The target was a bacterial DUF3305 domain-containing protein.

Target sequence: MLSRKFPVALLMERRQIQQGYWILPHWQLLGVIAGNSLAGKDLGRVAVHSENNCEQFLWTGFGLRLFKDSAESYWYNLVGKTPSLFVVCRADTEYELAPFIVTADYDEAASHMEADDTVFSAPMPPEIYPWLEQYVVANYQPREKKKRKRKSWLEESKYGKGRPKIQQNRG

Starting binder sequence: NRREELLRIIRQIADIFPDNPSQDAPDAMEIAGLLFKDDDEDDDYEKEILADFFELLRELLEEKERRRRRRRRRR

This is the structural model for those sequences.
Amino acid sequence: MLSRKFPVALLMERRQIQQGYWILPHWQLLGVIAGNSLAGKDLGRVAVHSENNCEQFLWTGFGLRLFKDSAESYWYNLVGKTPSLFVVCRADTEYELAPFIVTADYDEAASHMEADDTVFSAPMPPEIYPWLEQYVVANYQPREKKKRKRKSWLEESKYGKGRPKIQQNRG
Amino acid sequence: NRREELLRIIRQIADIFPDNPSQDAPDAMEIAGLLFKDDDEDDDYEKEILADFFELLRELLEEKERRRRRRRRRR
């Protein structure tokens, strides 16, 4: 199985928010930065900004990998209203929350949400769109009939299905 | 060329912070500096790239202000 990889950096933000009488961390993905000049950077996190209850972190060493079996999911992403990348994160004893997968595959992101991983989305960087499109054109052969309805469970689960987490207010 | 690629990356960083360019430009510059920090090249090359980024940002801010002034005049 061949994979292709596009280097990315991830900009994440942590805020402390009051929810009732609790003060809880709220994480979000501010964006994904993509470019070949980011290749070769070590996997790691660097603090960018810290002010009051808001901290920003830049993650390097990640990349978007492509797989032929996911080409149909990439197609639906590209033709959707807002082409997006998904960043899958897990709890981490050192960093509190750490990304570990970047994907353009809706089905992959959904499977991680079902496993109680935290999944964020961000607009697809313009450098990635044509590269992913070329991959889909080369590897996706549309079927006459579709057997799965991927869209319905994403519409029901605003990227946080399962246990309660700090939710983003998105449609 | 590499300069154009780096400017495209800087443009992506700036687009993450679209709502307050004058306040957000320092944050974008810090992120760009961190991404290119490990270069063994001299500071002059990095300063040139960052100067082009600041100039682009100034142009975007000036265009935004010109559009605001035109909207006020039209009423």
């Amino acid at each position: 199985m061949l994979s292709r990889k596009f280097p990315v950096a991830l900009l994440m933000e942590r805020r402390q928010i009051q929810q009732g009488y609790w003060i809880l961390p709220h994480w979000q993905l501010l964006g994904v930065i993509a470019g070949n000049s980011l290749a070769g950077k070590d996997l790691g996190r660097v603090a960018v900004h810290s002010e009051n209850n808001c901290e920003q972190f830049l993650w390097t060493g990640f990349g978007l990998r492509l797989f032929k079996d996911s080409a149909e999911s990439y197609w639906y992403n590209l033709v959707g209203k807002t082409p997006s990348l998904f960043v899958v994160c897990r709890a981490d004893t050192e960093y509190e929350l750490a990304p570990f997968i970047v994907t353009a595959d809706y089905d992959e992101a959904a499977s991680h949400m079902e496993a109680d991983d935290t999944v964020f989305s961000a607009p697809m960087p313009p450098e990635i769109y044509p590269w992913l499109e070329q991959y889909v054109v080369a590897n996706y052969q549309p079927r006459e009939k579709k057997k799965r309805k991927r869209k319905s469970w994403l519409e029901e689960s605003k990227y946080g299905k399962g246990r309660p987490k700090i939710q983003q207010n998105r449609g | 060329n590499r300069r154009e690629e780096l400017l495209r990356i800087i443009r992506q960083i700036a687009d993450i912070f679209p709502d307050n360019p004058s306040q957000d430009a320092p944050d974008a510059m810090e992120i760009a500096g961190l991404l290119f920090k490990d270069d063994d090249e001299d500071d002059d090359y990095e300063k040139e790239i960052l100067a082009d980024f600041f100039e682009l940002l100034r142009e975007l801010l000036e265009e935004k202000e010109r559009r605001r002034r035109r909207r006020r005049r039209r009423r």

All structures and binding effects described here were computed by a structure prediction model, and none was measured in a laboratory.

## Round 1

Two replacements were made in the binder's first helix, Glu5 to Pro and Ile16 to Tyr. Glu5 had hydrogen-bonded to the backbone of target Asn36 and Ser37, and Ile16 had rested against target Leu30, Gly31 and Ile33. The variant scored far below the starting design, which remained the baseline. No reliable complex was obtained. Proline probably could not reproduce the hydrogen bonds, and tyrosine may have been too bulky for the isoleucine site.

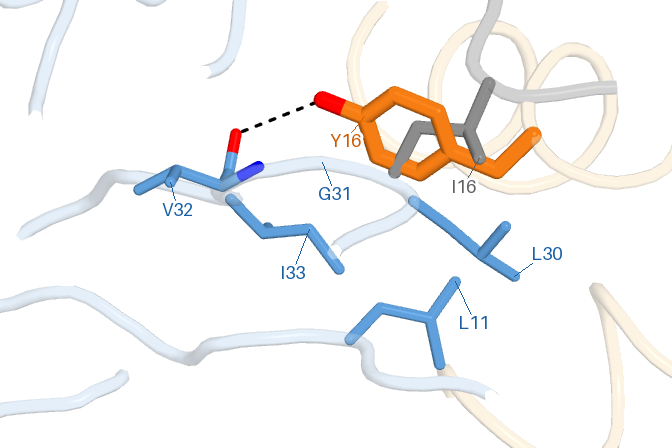
Binder Ile16 (gray) to Tyr (orange), with target Leu11, Leu30, Gly31, Val32 and Ile33 in blue. These views use one predicted model apiece and draw its polar contacts as dashes; the discussion ignores those that don't recur across predictions.

## Round 2

Glu5 to Tyr was combined with Asp27 to Ala and Glu30 to Asn in the binder's second helix. Glu5 had engaged target Asn36 and Ser37, Asp27 had grazed target His49, and Glu30 had lain against target Val48. Predicted binding was reduced, and the variant could not be placed with confidence. Losing the Glu5 hydrogen bonds was again a possible cause.

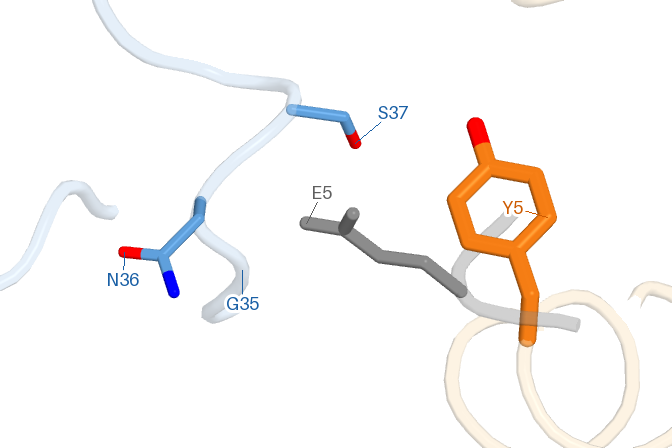
Binder Glu5 to Tyr, overlaid on the baseline pose, near target Gly35, Asn36 and Ser37.

## Round 3

The binder received Ile13 to Tyr, Glu30 to Gln and Phe36 to Ile. Ile13 had contacted target Ile33, Glu30 had met target Val48, and Phe36 had only brushed target Ser37 and Lys41. The set was predicted to be damaging. Its binding mode was uncertain, but a large, partly polar ring may have fitted poorly against target Ile33.

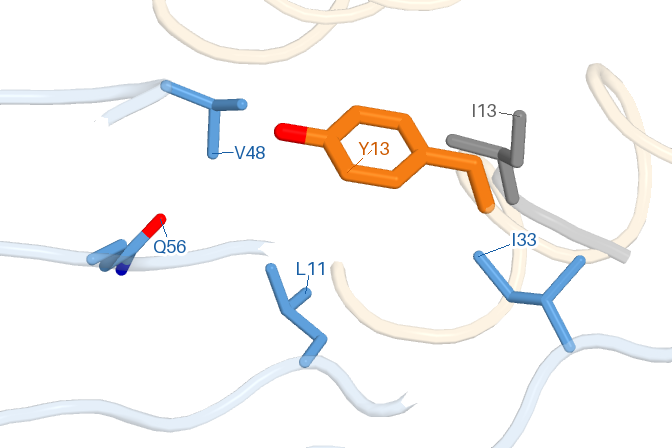
Binder Ile13 to Tyr, with target Leu11, Ile33, Val48 and Gln56.

## Round 4

Leu6 to Ala and Ile31 to Val shortened two binder side chains. Leu6 had scarcely reached target Ser37, whereas Ile31, in the second helix, had sat among target Leu11, Val48 and Leu58. The pair gave a predicted gain and became the baseline. Val31 kept the same hydrophobic partners, and Ala6 made no persistent contact. Valine may have fitted the patch more easily, although the contacts did not explain the gain.

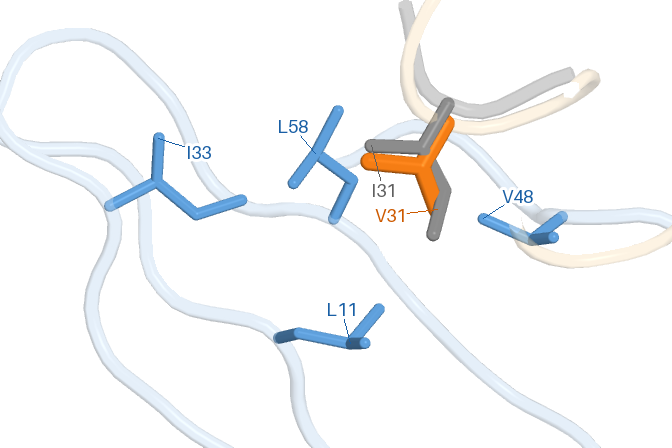
Binder Ile31 to Val, with target Leu11, Ile33, Val48 and Leu58.

## Round 5

The second helix received Asp27 to Thr, Met29 to Val and Leu34 to Ile. Asp27 had lightly touched target Val48, His49 and Gln56, Met29 had lacked a stable partner, and Leu34 had contacted target Val46 and Leu58. Predicted binding was improved, and all three were carried forward.

Thr27 lay against target Val48 and His49 and hydrogen-bonded to the histidine. Ile34 kept the leucine's partners and added a hydrogen bond from its backbone to target Lys41, while Val29 stayed off the interface. Binder Ile9 and Val31 lost their packing with target Leu38 and Leu11, respectively. Threonine, carrying both a methyl and a hydroxyl, plausibly suited its partly polar site, but its contribution was not isolated.

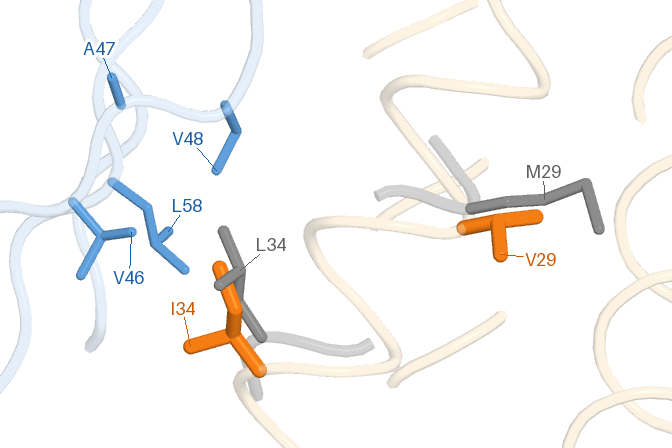
Binder Leu34 to Ile and Met29 to Val, with target Val46, Ala47, Val48 and Leu58.

## Round 6

The replacements were Ile9 to Phe, Phe17 to Pro and Thr27 to Tyr. Ile9 had skimmed the target around Ile33 and Leu38, Phe17 had contacted target Leu11, and Thr27 had engaged target Val48 and His49. A large predicted loss followed, with no dependable complex. Proline may have distorted the first helix, and the new aromatic rings may have crowded the interface.

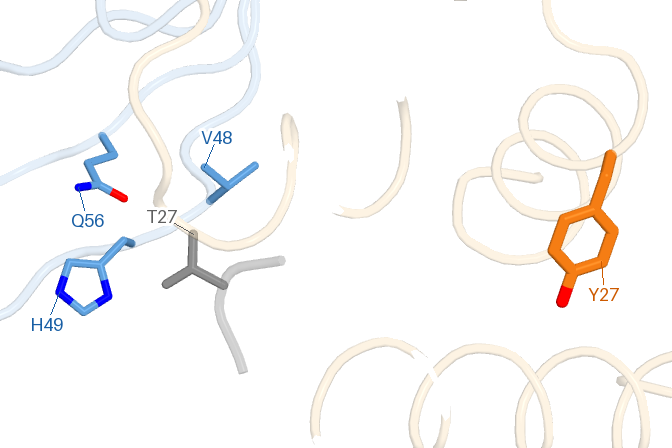
Binder Thr27 to Tyr, overlaid on the baseline pose, beside target Val48, His49 and Gln56.

## Round 7

Ile13 to Arg and Glu30 to Lys placed positive charges at binder positions that had touched target Ile33 and Val48, respectively. The variant was predicted to bind much more weakly, and its position on the target was unresolved. Burying a charge against target Ile33 would be costly, so arginine was the likelier cause, consistent with the earlier tyrosine variant at position 13.

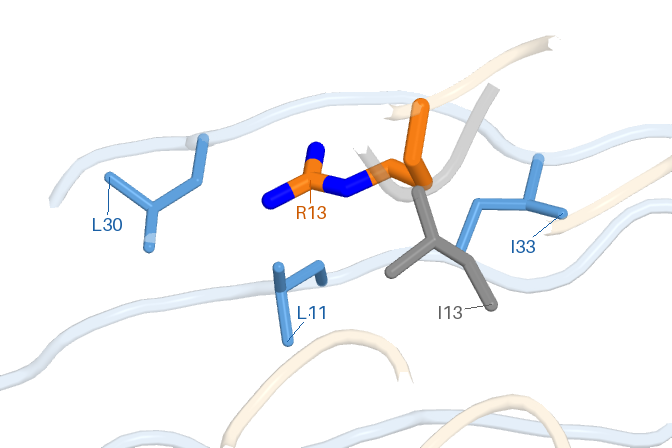
Binder Ile13 to Arg, with target Leu11, Leu30 and Ile33.

## Round 8

Arg8 to Ser in the first helix was paired with Arg67 to Glu in the third. Arg8 had formed a salt bridge with target Glu127, while Arg67 had made no lasting target contact. The pair scored far below the baseline and gave no trustworthy arrangement. Serine, being short and neutral, could not supply the salt bridge, which probably contributed.

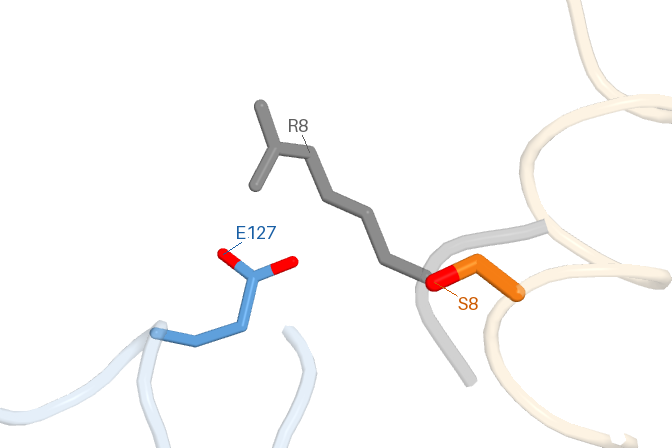
Binder Arg8 to Ser, overlaid on the baseline pose, with target Glu127.

## Round 9

This round combined Arg8 to Thr, Phe17 to Tyr and Leu35 to His. Arg8 had paired with target Glu127, Phe17 had touched target Leu11, and Leu35 had nestled among target Ile33, Leu38 and Leu58. Predicted binding was sharply reduced, and no convincing complex emerged. Removing the salt bridge and putting a polar ring into a hydrophobic patch were both plausible causes.

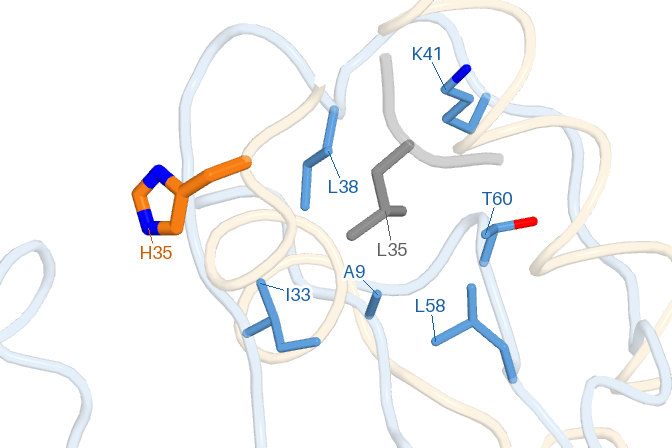
Binder Leu35 to His, overlaid on the baseline pose, among target residues including Ile33, Leu38 and Leu58.

## Round 10

Arg8 to Phe and Phe17 to Thr altered the first-helix residues that had met target Glu127 and Leu11. The combination was predicted to be strongly damaging, leaving the binding mode undefined. Every uncharged replacement of Arg8 had now accompanied a large predicted loss, suggesting that its charge mattered, although none was tested alone.

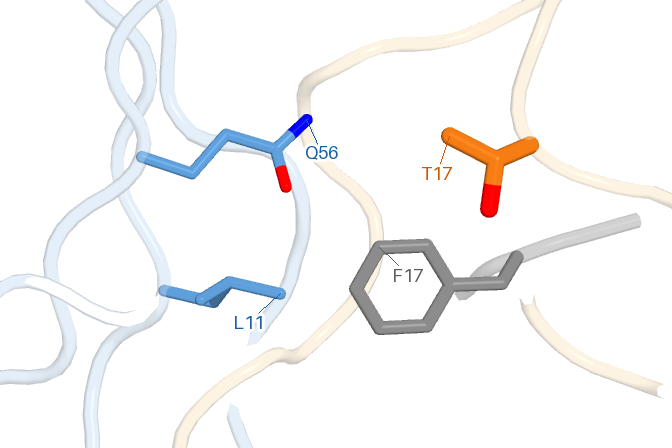
Binder Phe17 to Thr, overlaid on the baseline pose, with target Leu11 and Gln56.

## Round 11

The binder received Arg3 to Tyr, Gln23 to Leu and Glu30 to Lys. Neither Arg3 in the first helix nor Gln23 in the following loop had held a target contact, while Glu30 had leaned on target Val48. The variant scored above the baseline and replaced it.

Leu23 reached target Leu11, Lys30 stayed against target Val48, and Tyr3 remained unengaged. In the binder loop, Asn20 gained packing and a hydrogen bond to the backbone of target Leu30, and Ser22 hydrogen-bonded to target Glu13. Binder Phe17 lost its contact with target Leu11, and Glu5 its hydrogen bond to target Ser37. Leucine may have anchored the loop and so positioned its polar neighbors. The presence of Lys30 here also pointed toward Arg13 as the problem in round 7.

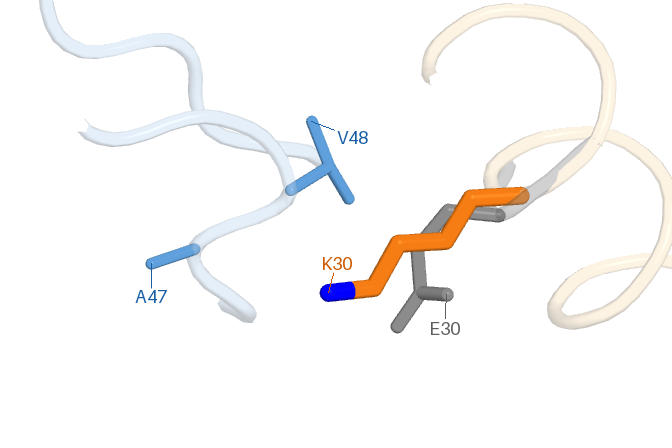
Binder Glu30 to Lys, with target Ala47 and Val48.

## Round 12

Thr27 to Ser and Leu35 to Met were introduced in the second helix. Thr27 had engaged target Val48 and His49, and Leu35 had contacted target Ala9, Ile33, Leu38 and Leu58, with a backbone hydrogen bond to target Lys41. The result was a predicted loss.

Ser27 hydrogen-bonded to target His49 and the Val48 backbone but no longer packed against the valine. Met35 lost target Ala9, and its backbone bond moved to target Ser37. Binder Lys30 gained a bond to the backbone of target Ala47, while Ile13 lost contact with target Ile33. The added hydrogen bonds apparently did not compensate for poorer nonpolar packing.

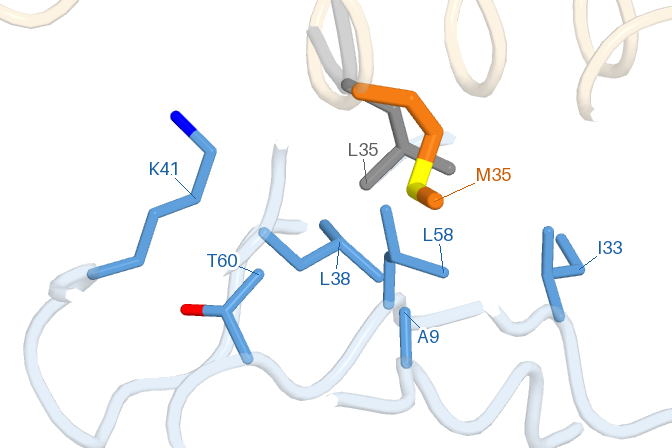
Binder Leu35 to Met, among target residues including Ala9, Ile33, Leu38 and Leu58.

## Round 13

The replacements were Leu23 to His, Thr27 to Asn and Ile34 to Val. Leu23 had touched target Leu11, Thr27 target Val48 and His49, and Ile34 target Lys41 and Leu58. The variant was predicted to bind more weakly.

His23 found no stable partner, and the loop's hydrogen bonds to target Leu30 and Glu13 disappeared, while binder Phe17 returned to target Leu11. Asn27 bonded to target His49 and Gln56 but left Val48, and Val34 kept the isoleucine's partners while adding target Val46. Release of the loop was a likely contributor, supporting a role for Leu23 as a hydrophobic anchor.

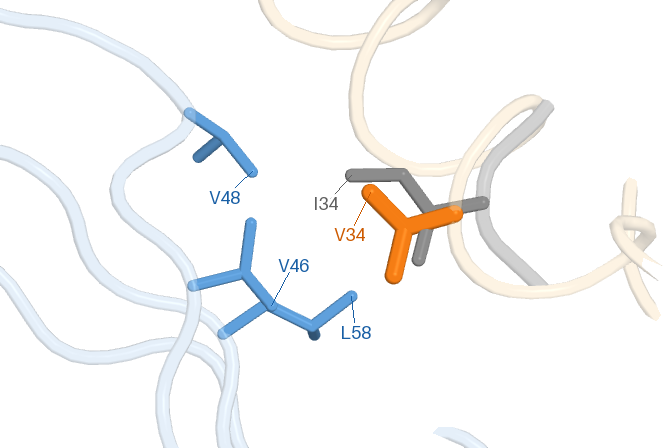
Binder Ile34 to Val, with target Val46, Val48 and Leu58.

## Round 14

Ile16 to Tyr was combined with Leu35 to Gln. Ile16 had covered target Leu30, Gly31 and Ile33, and Leu35 had occupied the patch around target Ile33, Leu38 and Leu58. Predicted binding was greatly reduced, and the binder could not be reliably positioned. As in rounds 1 and 9, bulk at position 16 or polarity at position 35 may have been responsible.

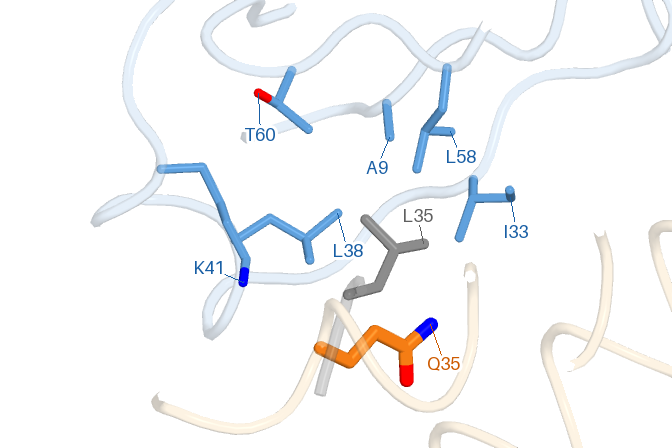
Binder Leu35 to Gln, overlaid on the baseline pose, near target Ala9, Ile33, Leu38 and Leu58.

## Round 15

Gln12 to Ala and Leu23 to Asn were tested together. Gln12, in the first helix, had lain along target Ile33 and hydrogen-bonded to target Glu127 and the Ala34 backbone, while Leu23 had contacted target Leu11. The predicted loss was large, with no well-defined complex. Alanine lacks glutamine's hydrogen-bonding amide and asparagine is a poor partner for leucine, so either could have contributed.

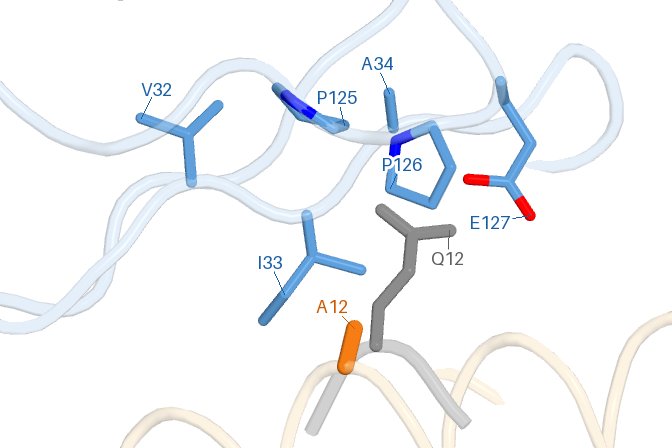
Binder Gln12 to Ala, overlaid on the baseline pose, near target Ile33, Ala34 and Glu127.

## Round 16

Ala6 to Leu restored the starting residue in the first helix, alongside Arg67 to Glu in the third. Neither old residue had consistently touched the target. The pair was predicted to be advantageous and became the baseline. The new residues also lacked persistent contacts, so the interface offered no explanation. The result did suggest that Ser8, rather than Glu67, had caused the predicted loss in round 8.

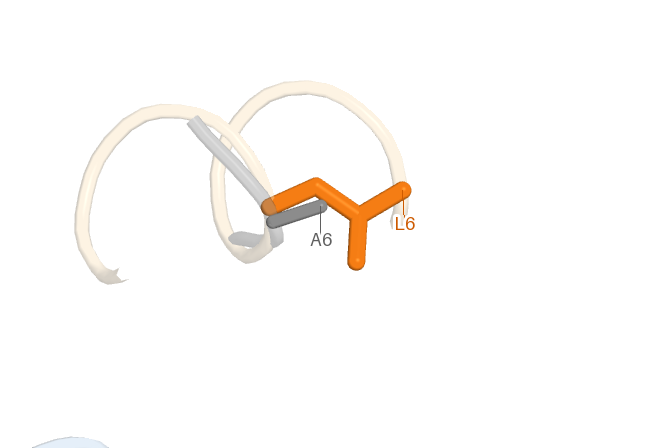
Binder Ala6 to Leu, with no target residue near enough to be drawn.

## Round 17

The binder received Gln12 to Arg, Ile13 to Leu and Ser22 to Asn. Gln12 had hydrogen-bonded to target Ala34 and Glu127, Ile13 had touched target Ile33, and Ser22 had bonded to target Glu13 and, through its backbone, Gln56. The variant scored below the baseline.

Arg12 formed a salt bridge with target Glu127 and contacted target Ile33 and Pro126, but lost the Ala34 bond. Leu13 still met target Ile33. Asn22 touched target Cys54 and kept the Gln56 bond, but not the one to Glu13. The lost hydrogen bonds may have been worth more than the new charge pair.

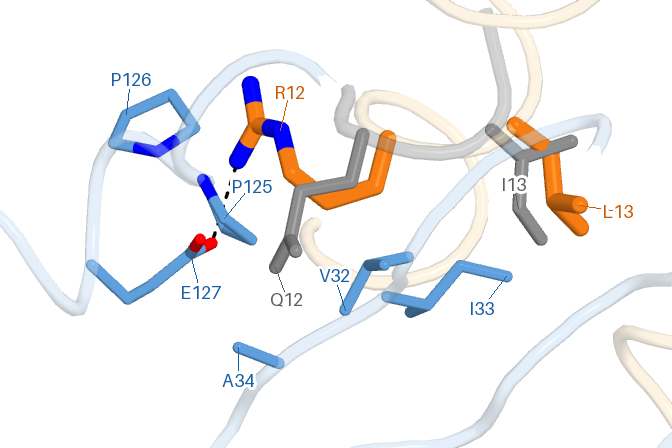
Binder Gln12 to Arg and Ile13 to Leu, near target Ile33, Ala34, Pro126 and Glu127.

## Best design and target preferences

The best design came from round 16. It scored far above the starting binder, and its interface was predicted with confidence. It carried Arg3 to Tyr, Gln23 to Leu, Asp27 to Thr, Met29 to Val, Glu30 to Lys, Ile31 to Val, Leu34 to Ile and Arg67 to Glu.

Final binder sequence: NRYEELLRIIRQIADIFPDNPSLDAPTAVKVAGILFKDDDEDDDYEKEILADFFELLRELLEEKERERRRRRRRR

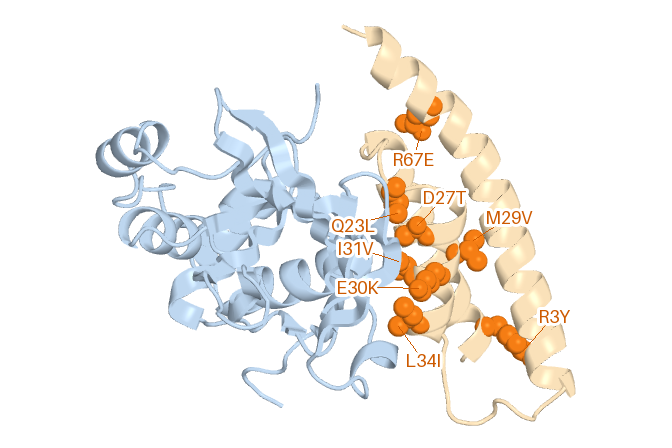
The final complex, with the target in pale blue, the binder in pale orange and side chains that differ from the start as orange spheres.

Because replacements were always made in groups, preferences at single positions were inferred. The predictions favored an aliphatic core on the binder: Ile13 and Ile16 against target Ile33, and Val31, Ile34 and Leu35 across the surface formed by target Leu38, Val46, Val48 and Leu58. They also favored a hydrophobic loop residue, Leu23, against target Leu11.

Around this core, the predictions favored specific polar partners. These were a positive Arg8 near target Glu127, Gln12 bridging target Ala34 and Glu127, Asn20 and Ser22 bonding to target Leu30 and Glu13, and Thr27 combining contact with target Val48 and a hydrogen bond to target His49. Binder position 30 rested on target Val48 with either charge.

The predictions disfavored variants with tyrosine at binder positions 13 or 16, charged or polar residues at 13, 23 or 35, an uncharged residue at 8, or proline in the first helix. Even conservative replacements were disfavored when they gave up close packing or an existing hydrogen bond in exchange for a new polar contact.